Student: The target is an aldolase, with this sequence: MEHIGKLMHESGLVLSAHSGNISVRHGDRIFIKRRGSMLARLRAEDIIELPLDTESSGTFLASTEVKVHKEIYRHTSALAIVHAHSPYAIVESLYNNEVIPIDEEGAYYLKKIPVLAVKNAIGSDEVAEKLPEIIKNYPAAIVRGHGLFATGINLESAYGLATVVESVCRIRYLAKQAGIELDNAELRKW

The starting design is a 66-residue minibinder: SDDDLSELIFFVAMMKATREFRALGFDDPDSPLTSEERSAKFRSLLKEALDELYAEADAEDDDDDQ

Predicted complex (target, then binder):
């Protein structure tokens, strides 16, 4: 059994700034947890449930990020999605078209982390259209200026991958602050 | 912060509910359950997980105050 304090400690980083959202797919249904409102305790009734194959109705009543989760599930084998507004991933996405790990553990889990740039980063149909194709080939990606998306066969693996993405980005940021040139070929031969 | 804690509690509850849902075979494609029945079972497991985690958090707060 996991304690909340132990999970926060073992991850090394809390996915911060209102964590975005998470979802799971069970058969033909998707269950999405949205950011809670106004410090109220979240209850099971606060989860959003939607069918995988039915188009969402409404023009501006549904969150565009809900659409992104749905389109990933429709076009990939993912069973869980973690979306986080993680600050180091956001920073590294501003000036990279892809993030290459410079640490050994990051490189073990991720050959690269693609960066998707879109005209409107928040809540755009363009993300829902383009991100699923990236996720088919790379289980984690960053939407430039917006946040990371990590996928897996369960929430544990999707969350673990999200923490690896943020750690990779943090290490790159700290290396830059220390004056280390990140495109050095010797850094990538380990 | 209380917002970060509530988000983390829900995240852990989702992980626990998903693990148990699958362990009980509710996602088996050969199951006779309807989609609505599966949804109800998942929501019930999620409620149980949330209730347990909030009870644990409340107990820790009481101990820390004194």
């Amino acid at each position: 059994m996991e304690h909340i304090g132990k999970l926060m400690h073992e991850s090394g980083l809390v996915l911060s700034a209102h964590s975005g959202n998470i979802s799971v797919r069970h058969g033909d249904r998707i269950f999405i947890k949205r950011r809670g409102s106004m410090l109220a305790r979240l209850r099971a009734e606060d989860i959003i449930e939607l069918p995988l194959d039915t188009e969402s109705s409404g023009t501006f009543l549904a969150s565009t990020e809900v659409k992104v989760h749905k389109e990933i599930y429709r076009h990939t084998s993912a069973l869980a999605i973690v979306h986080a507004h993680s600050p180091y991933a956001i920073v590294e996405s501003l000036y990279n078209n892809e993030v290459i790990p410079i640490d050994e553990e990051g490189a073990y889990y991720l050959k690269k982390i693609p960066v998707l740039a879109v005209k409107n980063a928040i809540g755009s149909d363009e993300v829902a259209e383009k991100l699923p194709e990236i996720i088919k080939n790379y289980p984690a990606a960053i939407v430039r200026g917006h946040g990371l998306f990590a996928t897996g066969i369960n929430l544990e693996s999707a969350y673990g991958l999200a923490t690896v993405v943020e750690s990779v980005c943090r290490i790159r940021y700290l290396a830059k602050q220390a004056g280390i040139e990140l495109d050095n070929a010797e850094l990538r031969k380990w | 912060s209380d917002d970060d804690l509530s988000e983390l509690i829900f995240f852990v509850a989702m992980m626990k509910a998903t693990r148990e849902f699958r362990a009980l075979g509710f996602d088996d494609p050969d199951s006779p359950l309807t989609s609505e029945e599966r949804s109800a079972k998942f929501r019930s497991l999620l409620k149980e997980a949330l209730d347990e985690l909030y009870a644990e958090a409340d107990a820790e707060d009481d101990d820390d105050d004194q």

What is the site like?

Tutor: Two binder helices cover a hydrophobic patch that includes the target's Ile22, Val24, Ile47 and Leu155, bordered by His26 and charged residues such as Lys33, Glu49 and Glu156. All structures and outcomes here are computed predictions, with no experimental check.

Student: What happens with S39D?

Tutor: The binder's Ser39, in helix 2, rests against the target's Phe31 and hydrogen-bonds to Glu49. Predicted binding is weaker than for the parent, meaning the best design so far. The mutant cannot be placed reliably, so its contacts are unknown, but a carboxylate beside Glu49 would plausibly be repelled.

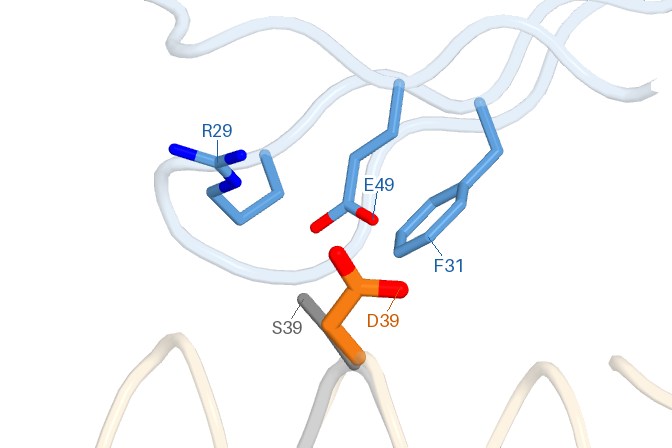
S39D laid onto the parent's pose, with the old side chain gray, the new one orange, and target Arg29, Phe31 and Glu49 blue. Only one of the repeated predictions is pictured each time, with dashes for its possible hydrogen bonds; the discussion ignores those that don't recur across predictions.

Student: And R22E?

Tutor: Arg22, in the binder's helix 1, hydrogen-bonds to the backbone of target Ile153. The change brings a large predicted gain and gives a new parent. Glu22 hydrogen-bonds to target Asn154, although it lies near the like-charged Glu156. The binder also shifts, gaining contacts with target Lys33, Glu156 and Asp28 while losing others. That repositioning may matter more than the charge itself.

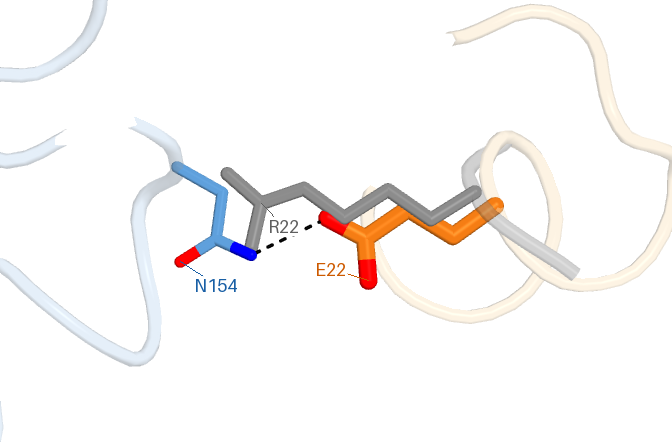
R22E beside target Asn154, with the earlier binder laid onto the mutant's pose.

Student: How does S39T fare?

Tutor: In this parent, Ser39 hydrogen-bonds to the backbone of target His26 and touches Arg29. The mutant comes out behind in the prediction. Threonine keeps both contacts and adds Phe31, but binder Met14 loses Phe31, and binder Ser35 loses its bond to the Asp28 backbone. Together with S39D, this suggests a snug spot suited to a very small polar residue.

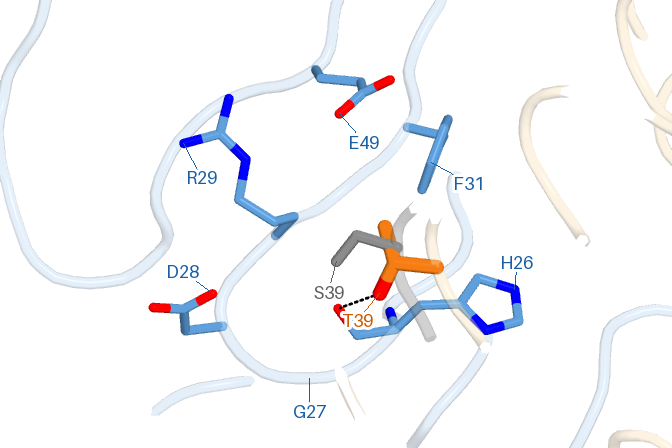
S39T among target His26, Arg29 and Phe31.

Student: What about D58E?

Tutor: Asp58, in helix 2, forms a salt bridge with target Arg41. The change is predicted to be neutral, so the parent stays. Glutamate makes the same bridge, which apparently tolerates either length.

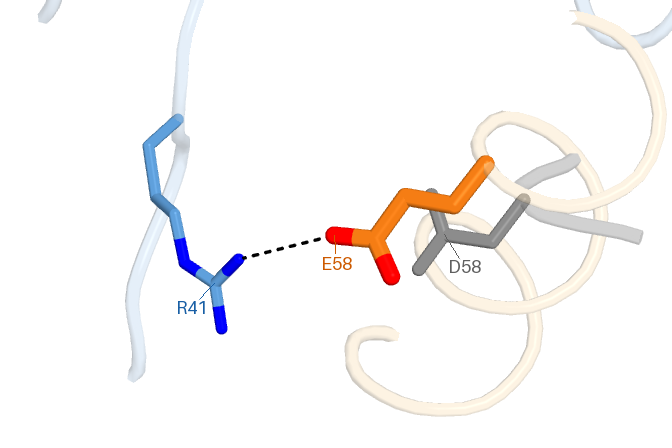
D58E next to target Arg41.

Student: What does L8A do?

Tutor: Leu8, in helix 1, lies against target Met8 and Ala17. There is a predicted loss. Alanine reaches only Met8, and the binder's Arg19 and Arg43 lose packing elsewhere. In this pose, trimming the side chain probably removes support with nothing to compensate.

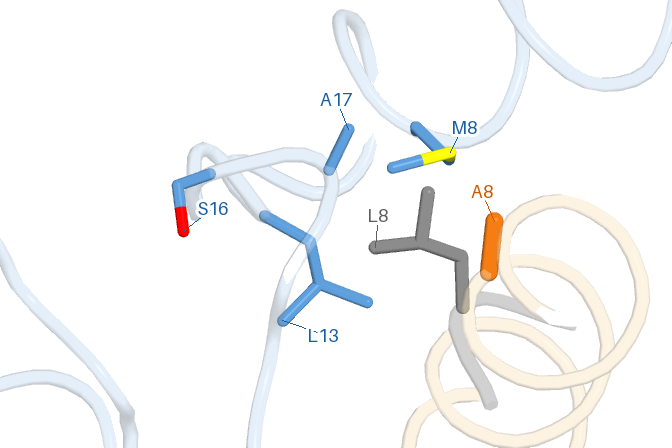
L8A near target Met8 and Ala17.

Student: And T18D?

Tutor: Thr18, in helix 1, only grazes target Asn154 and Leu155. Predicted binding is stronger, and this mutant, which also carries R22E, becomes the parent. Asp18 fits against target Val24 and Leu155 and hydrogen-bonds to His26 and the Leu155 backbone. A carboxylate can accept hydrogen bonds on both oxygens, which likely turns a loose contact into an anchor. The pose shifts too, giving the binder's N-terminal end new contacts while its Phe10 loses some.

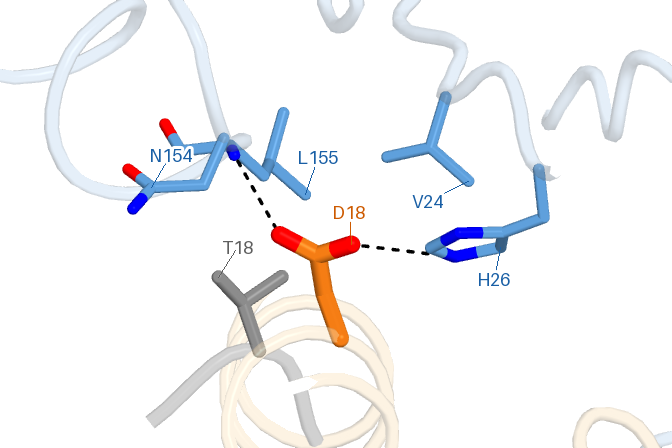
T18D with target Val24, His26, Asn154 and Leu155.

Student: What comes of L8Y+L46F+Y54K?

Tutor: Leu8 now touches target Met8 and Val14. In helix 2, Leu46 sits against target Ala44 and Ile47, while Tyr54 leans on Arg41 and hydrogen-bonds to the Leu42 backbone. Predicted binding is much weaker. Tyr8 contacts target Ile4, Leu7 and Met8, Phe46 keeps leucine's partners, and Lys54 keeps the backbone bond but loses Arg41. The binder moves as well. Bulk at position 8 or a positive charge near Arg41 could be responsible, but this mutant cannot separate them.

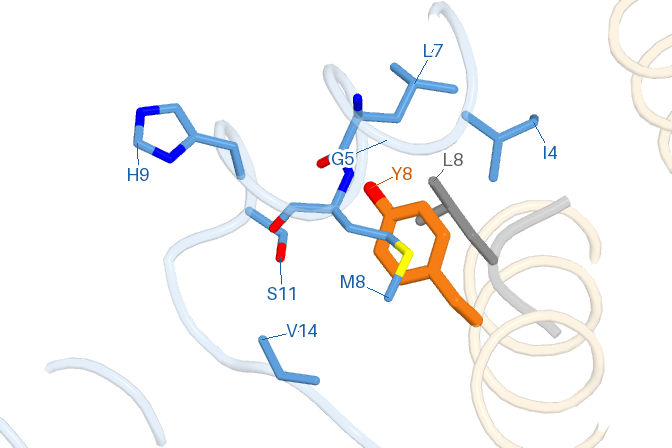
L8Y among target Ile4, Leu7, Met8 and Val14.

Student: And of E7L+R38K+F42M?

Tutor: Glu7, in helix 1, forms a salt bridge with target Lys33, hydrogen-bonds to the Gly36 backbone and touches His18 and Leu42. In helix 2, Arg38 brushes target His26, and Phe42 covers Val24, His26 and Phe31. The predicted loss is large. In a shifted pose, Leu7 touches target Ala17, Ile22 and Lys33 without either polar bond, Lys38 has no lasting partner, and Met42 misses Val24. Losing the charge pair and the aromatic ring may both hurt, though neither is tested alone.

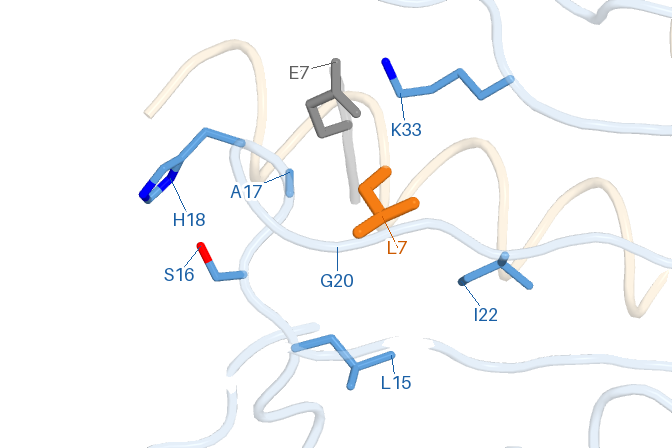
E7L near target Ala17, His18, Ile22 and Lys33.

Student: How about L8E+E22R+E36D?

Tutor: Leu8 still touches target Met8 and Val14, Glu22 by now only skims Asn154, and Glu36, in helix 2, has no consistent contact. The mutant comes out ahead in the prediction and becomes the parent. Glu8 hardly reaches the target, but Asp36 forms a salt bridge with its Arg29. The restored Arg22 hydrogen-bonds to the backbones of target Arg25 and Leu79 and lies against His26, Leu79 and Asn154. Binder Asp27 also gains contacts.

Arginine thus finds different partners than at the start, perhaps because the binder has moved since then. These gains may offset the lost leucine packing, but no single change can take the credit.

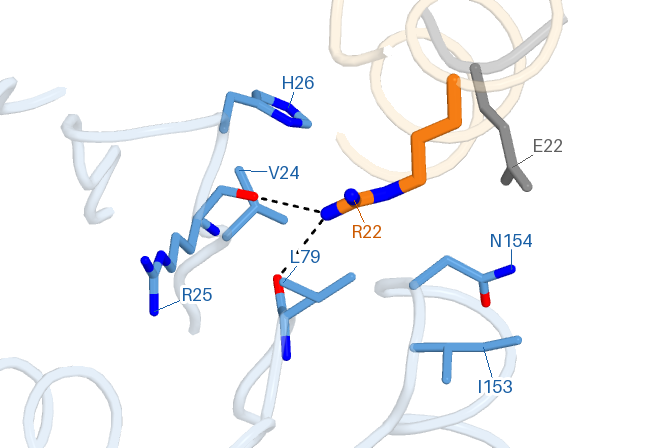
E22R with target Arg25, His26, Leu79 and Asn154.

Student: What happens with M15I+K16R+R19N?

Tutor: All lie in helix 1. Met15 touches target Leu155, Glu156 and Tyr159, Lys16 has no stable partner, and Arg19 forms a salt bridge with Glu156. Predicted binding is about the same, so the parent stays. Ile15 loses Tyr159, Arg16 remains unengaged, and Asn19 hydrogen-bonds to Glu156. Binder Met14 also loses target Ser23. The remaining packing and a neutral hydrogen bond seem to suffice.

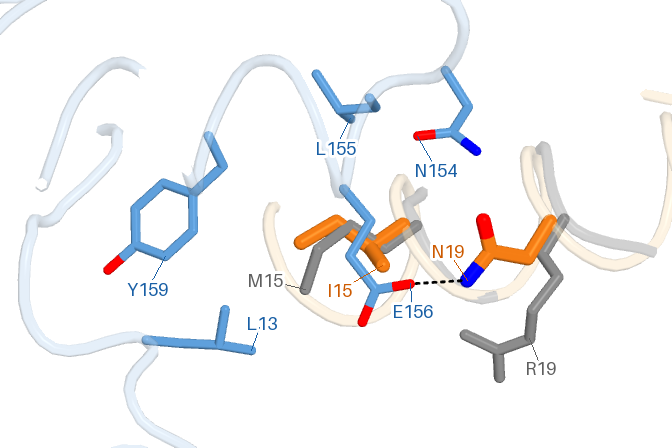
M15I and R19N near target Leu155, Glu156 and Tyr159.

Student: And with S6N+M15I+R19N?

Tutor: Ser6, in helix 1, hydrogen-bonds to the backbone of target Leu42, while Met15 and Arg19 have the contacts just described. The combination is predicted to be neutral and is not kept. Asn6 bonds to the target's Leu39 backbone instead and touches Arg41, and Ile15 and Asn19 behave as before. One backbone bond probably substitutes for another.

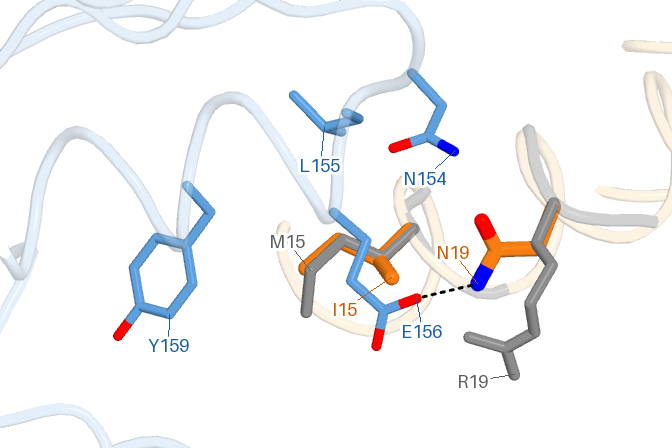
M15I and R19N with target Asn154, Leu155, Glu156 and Tyr159.

Student: What does M15I do alone?

Tutor: Met15 again starts against target Leu155, Glu156 and Tyr159. The mutant comes out level in the prediction, and methionine stays. Isoleucine holds the first two partners, and binder Met14 again loses target Ser23. Neither that contact nor the reach to Tyr159 appears essential.

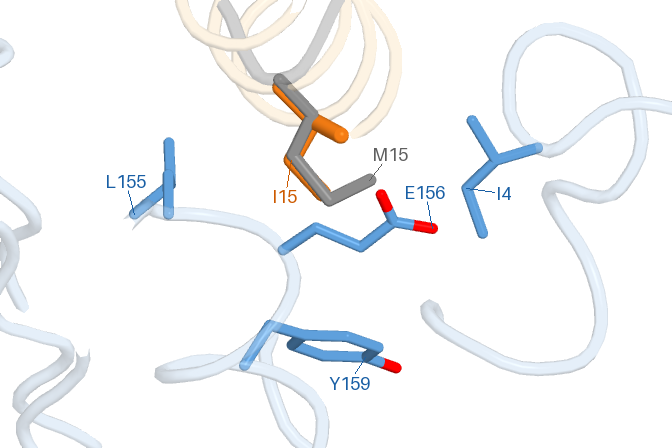
M15I beside target Leu155, Glu156 and Tyr159.

Student: What about D27A?

Tutor: Asp27, in the binder's loop, touches target His26 and hydrogen-bonds to the Gly27 backbone. Predicted binding is essentially unchanged, and the parent stays. Alanine makes no persistent contact, so these loop interactions probably contribute little.

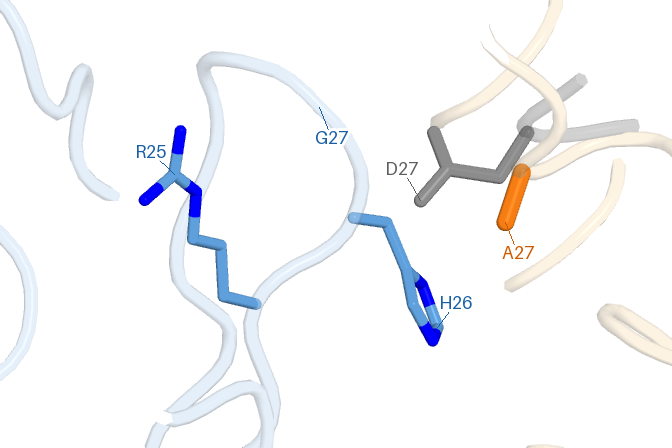
D27A near target Arg25, His26 and Gly27.

Student: And D36N?

Tutor: The binder's Asp36 has its salt bridge with target Arg29. There is no clear predicted gain or loss, so aspartate remains. Asparagine hydrogen-bonds to the same arginine, suggesting that a full charge is unnecessary here.

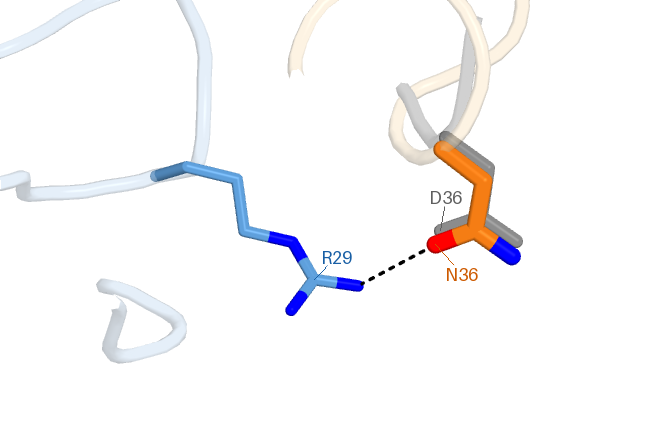
D36N next to target Arg29.

Student: How does L46F fare alone?

Tutor: The binder's Leu46 rests on target Ala44 and Ile47. The change is predicted to be neutral and is not carried forward. Phenylalanine keeps both partners, with some contacts traded elsewhere, so there seems to be room for a ring. The large predicted loss with L8Y+L46F+Y54K therefore probably stems from the other changes or from their combination.

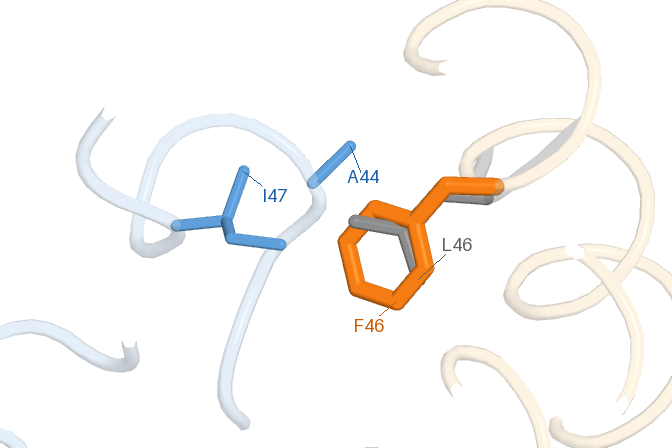
L46F against target Ala44 and Ile47.

Student: Which design is best overall?

Tutor: It is the starting design with L8E+T18D+E36D, with position 22 back to arginine. Its predicted binding is much stronger than at the start, and its interface is modelled with confidence. Its sequence is: SDDDLSEEIFFVAMMKADREFRALGFDDPDSPLTSDERSAKFRSLLKEALDELYAEADAEDDDDDQ

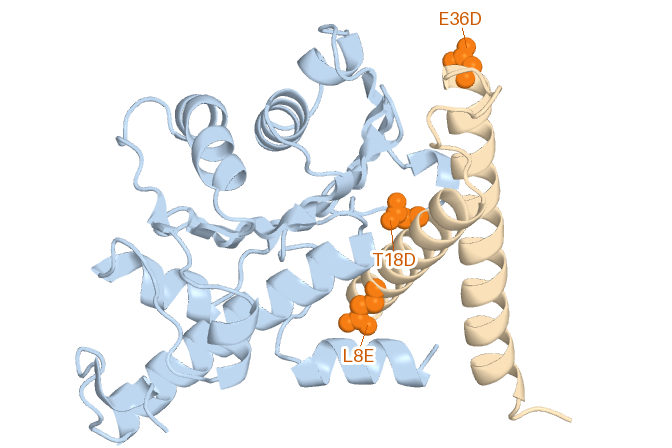
The whole final complex, with the target pale blue, the binder pale orange, and side chains that differ from the start as orange spheres.

Student: So what does this target want from a binder?

Tutor: The predictions favor a hydrophobic face with well-placed polar anchors. The binder's Phe10, Phe11 and Met14 cover the central patch, though no mutant tests them. Phe42 and hydrophobic residues at 15 and 46 extend that face, with methionine or isoleucine accepted at 15, and leucine or phenylalanine at 46.

The best-supported anchor is Asp18, bonding to target His26 and the Leu155 backbone. The favored design also pairs Glu7 with target Lys33, Arg22 with the Arg25 and Leu79 backbones, and Tyr54 with Arg41, although the preference at 22 seems to depend on the pose. Binder positions 19, 36 and 58 accept other polar residues that keep their partners.

The predictions argue against aspartate or threonine in place of Ser39, against simply trimming position 8 to alanine, and against the combinations that remove Glu7 and Phe42 or put tyrosine at 8 and lysine at 54.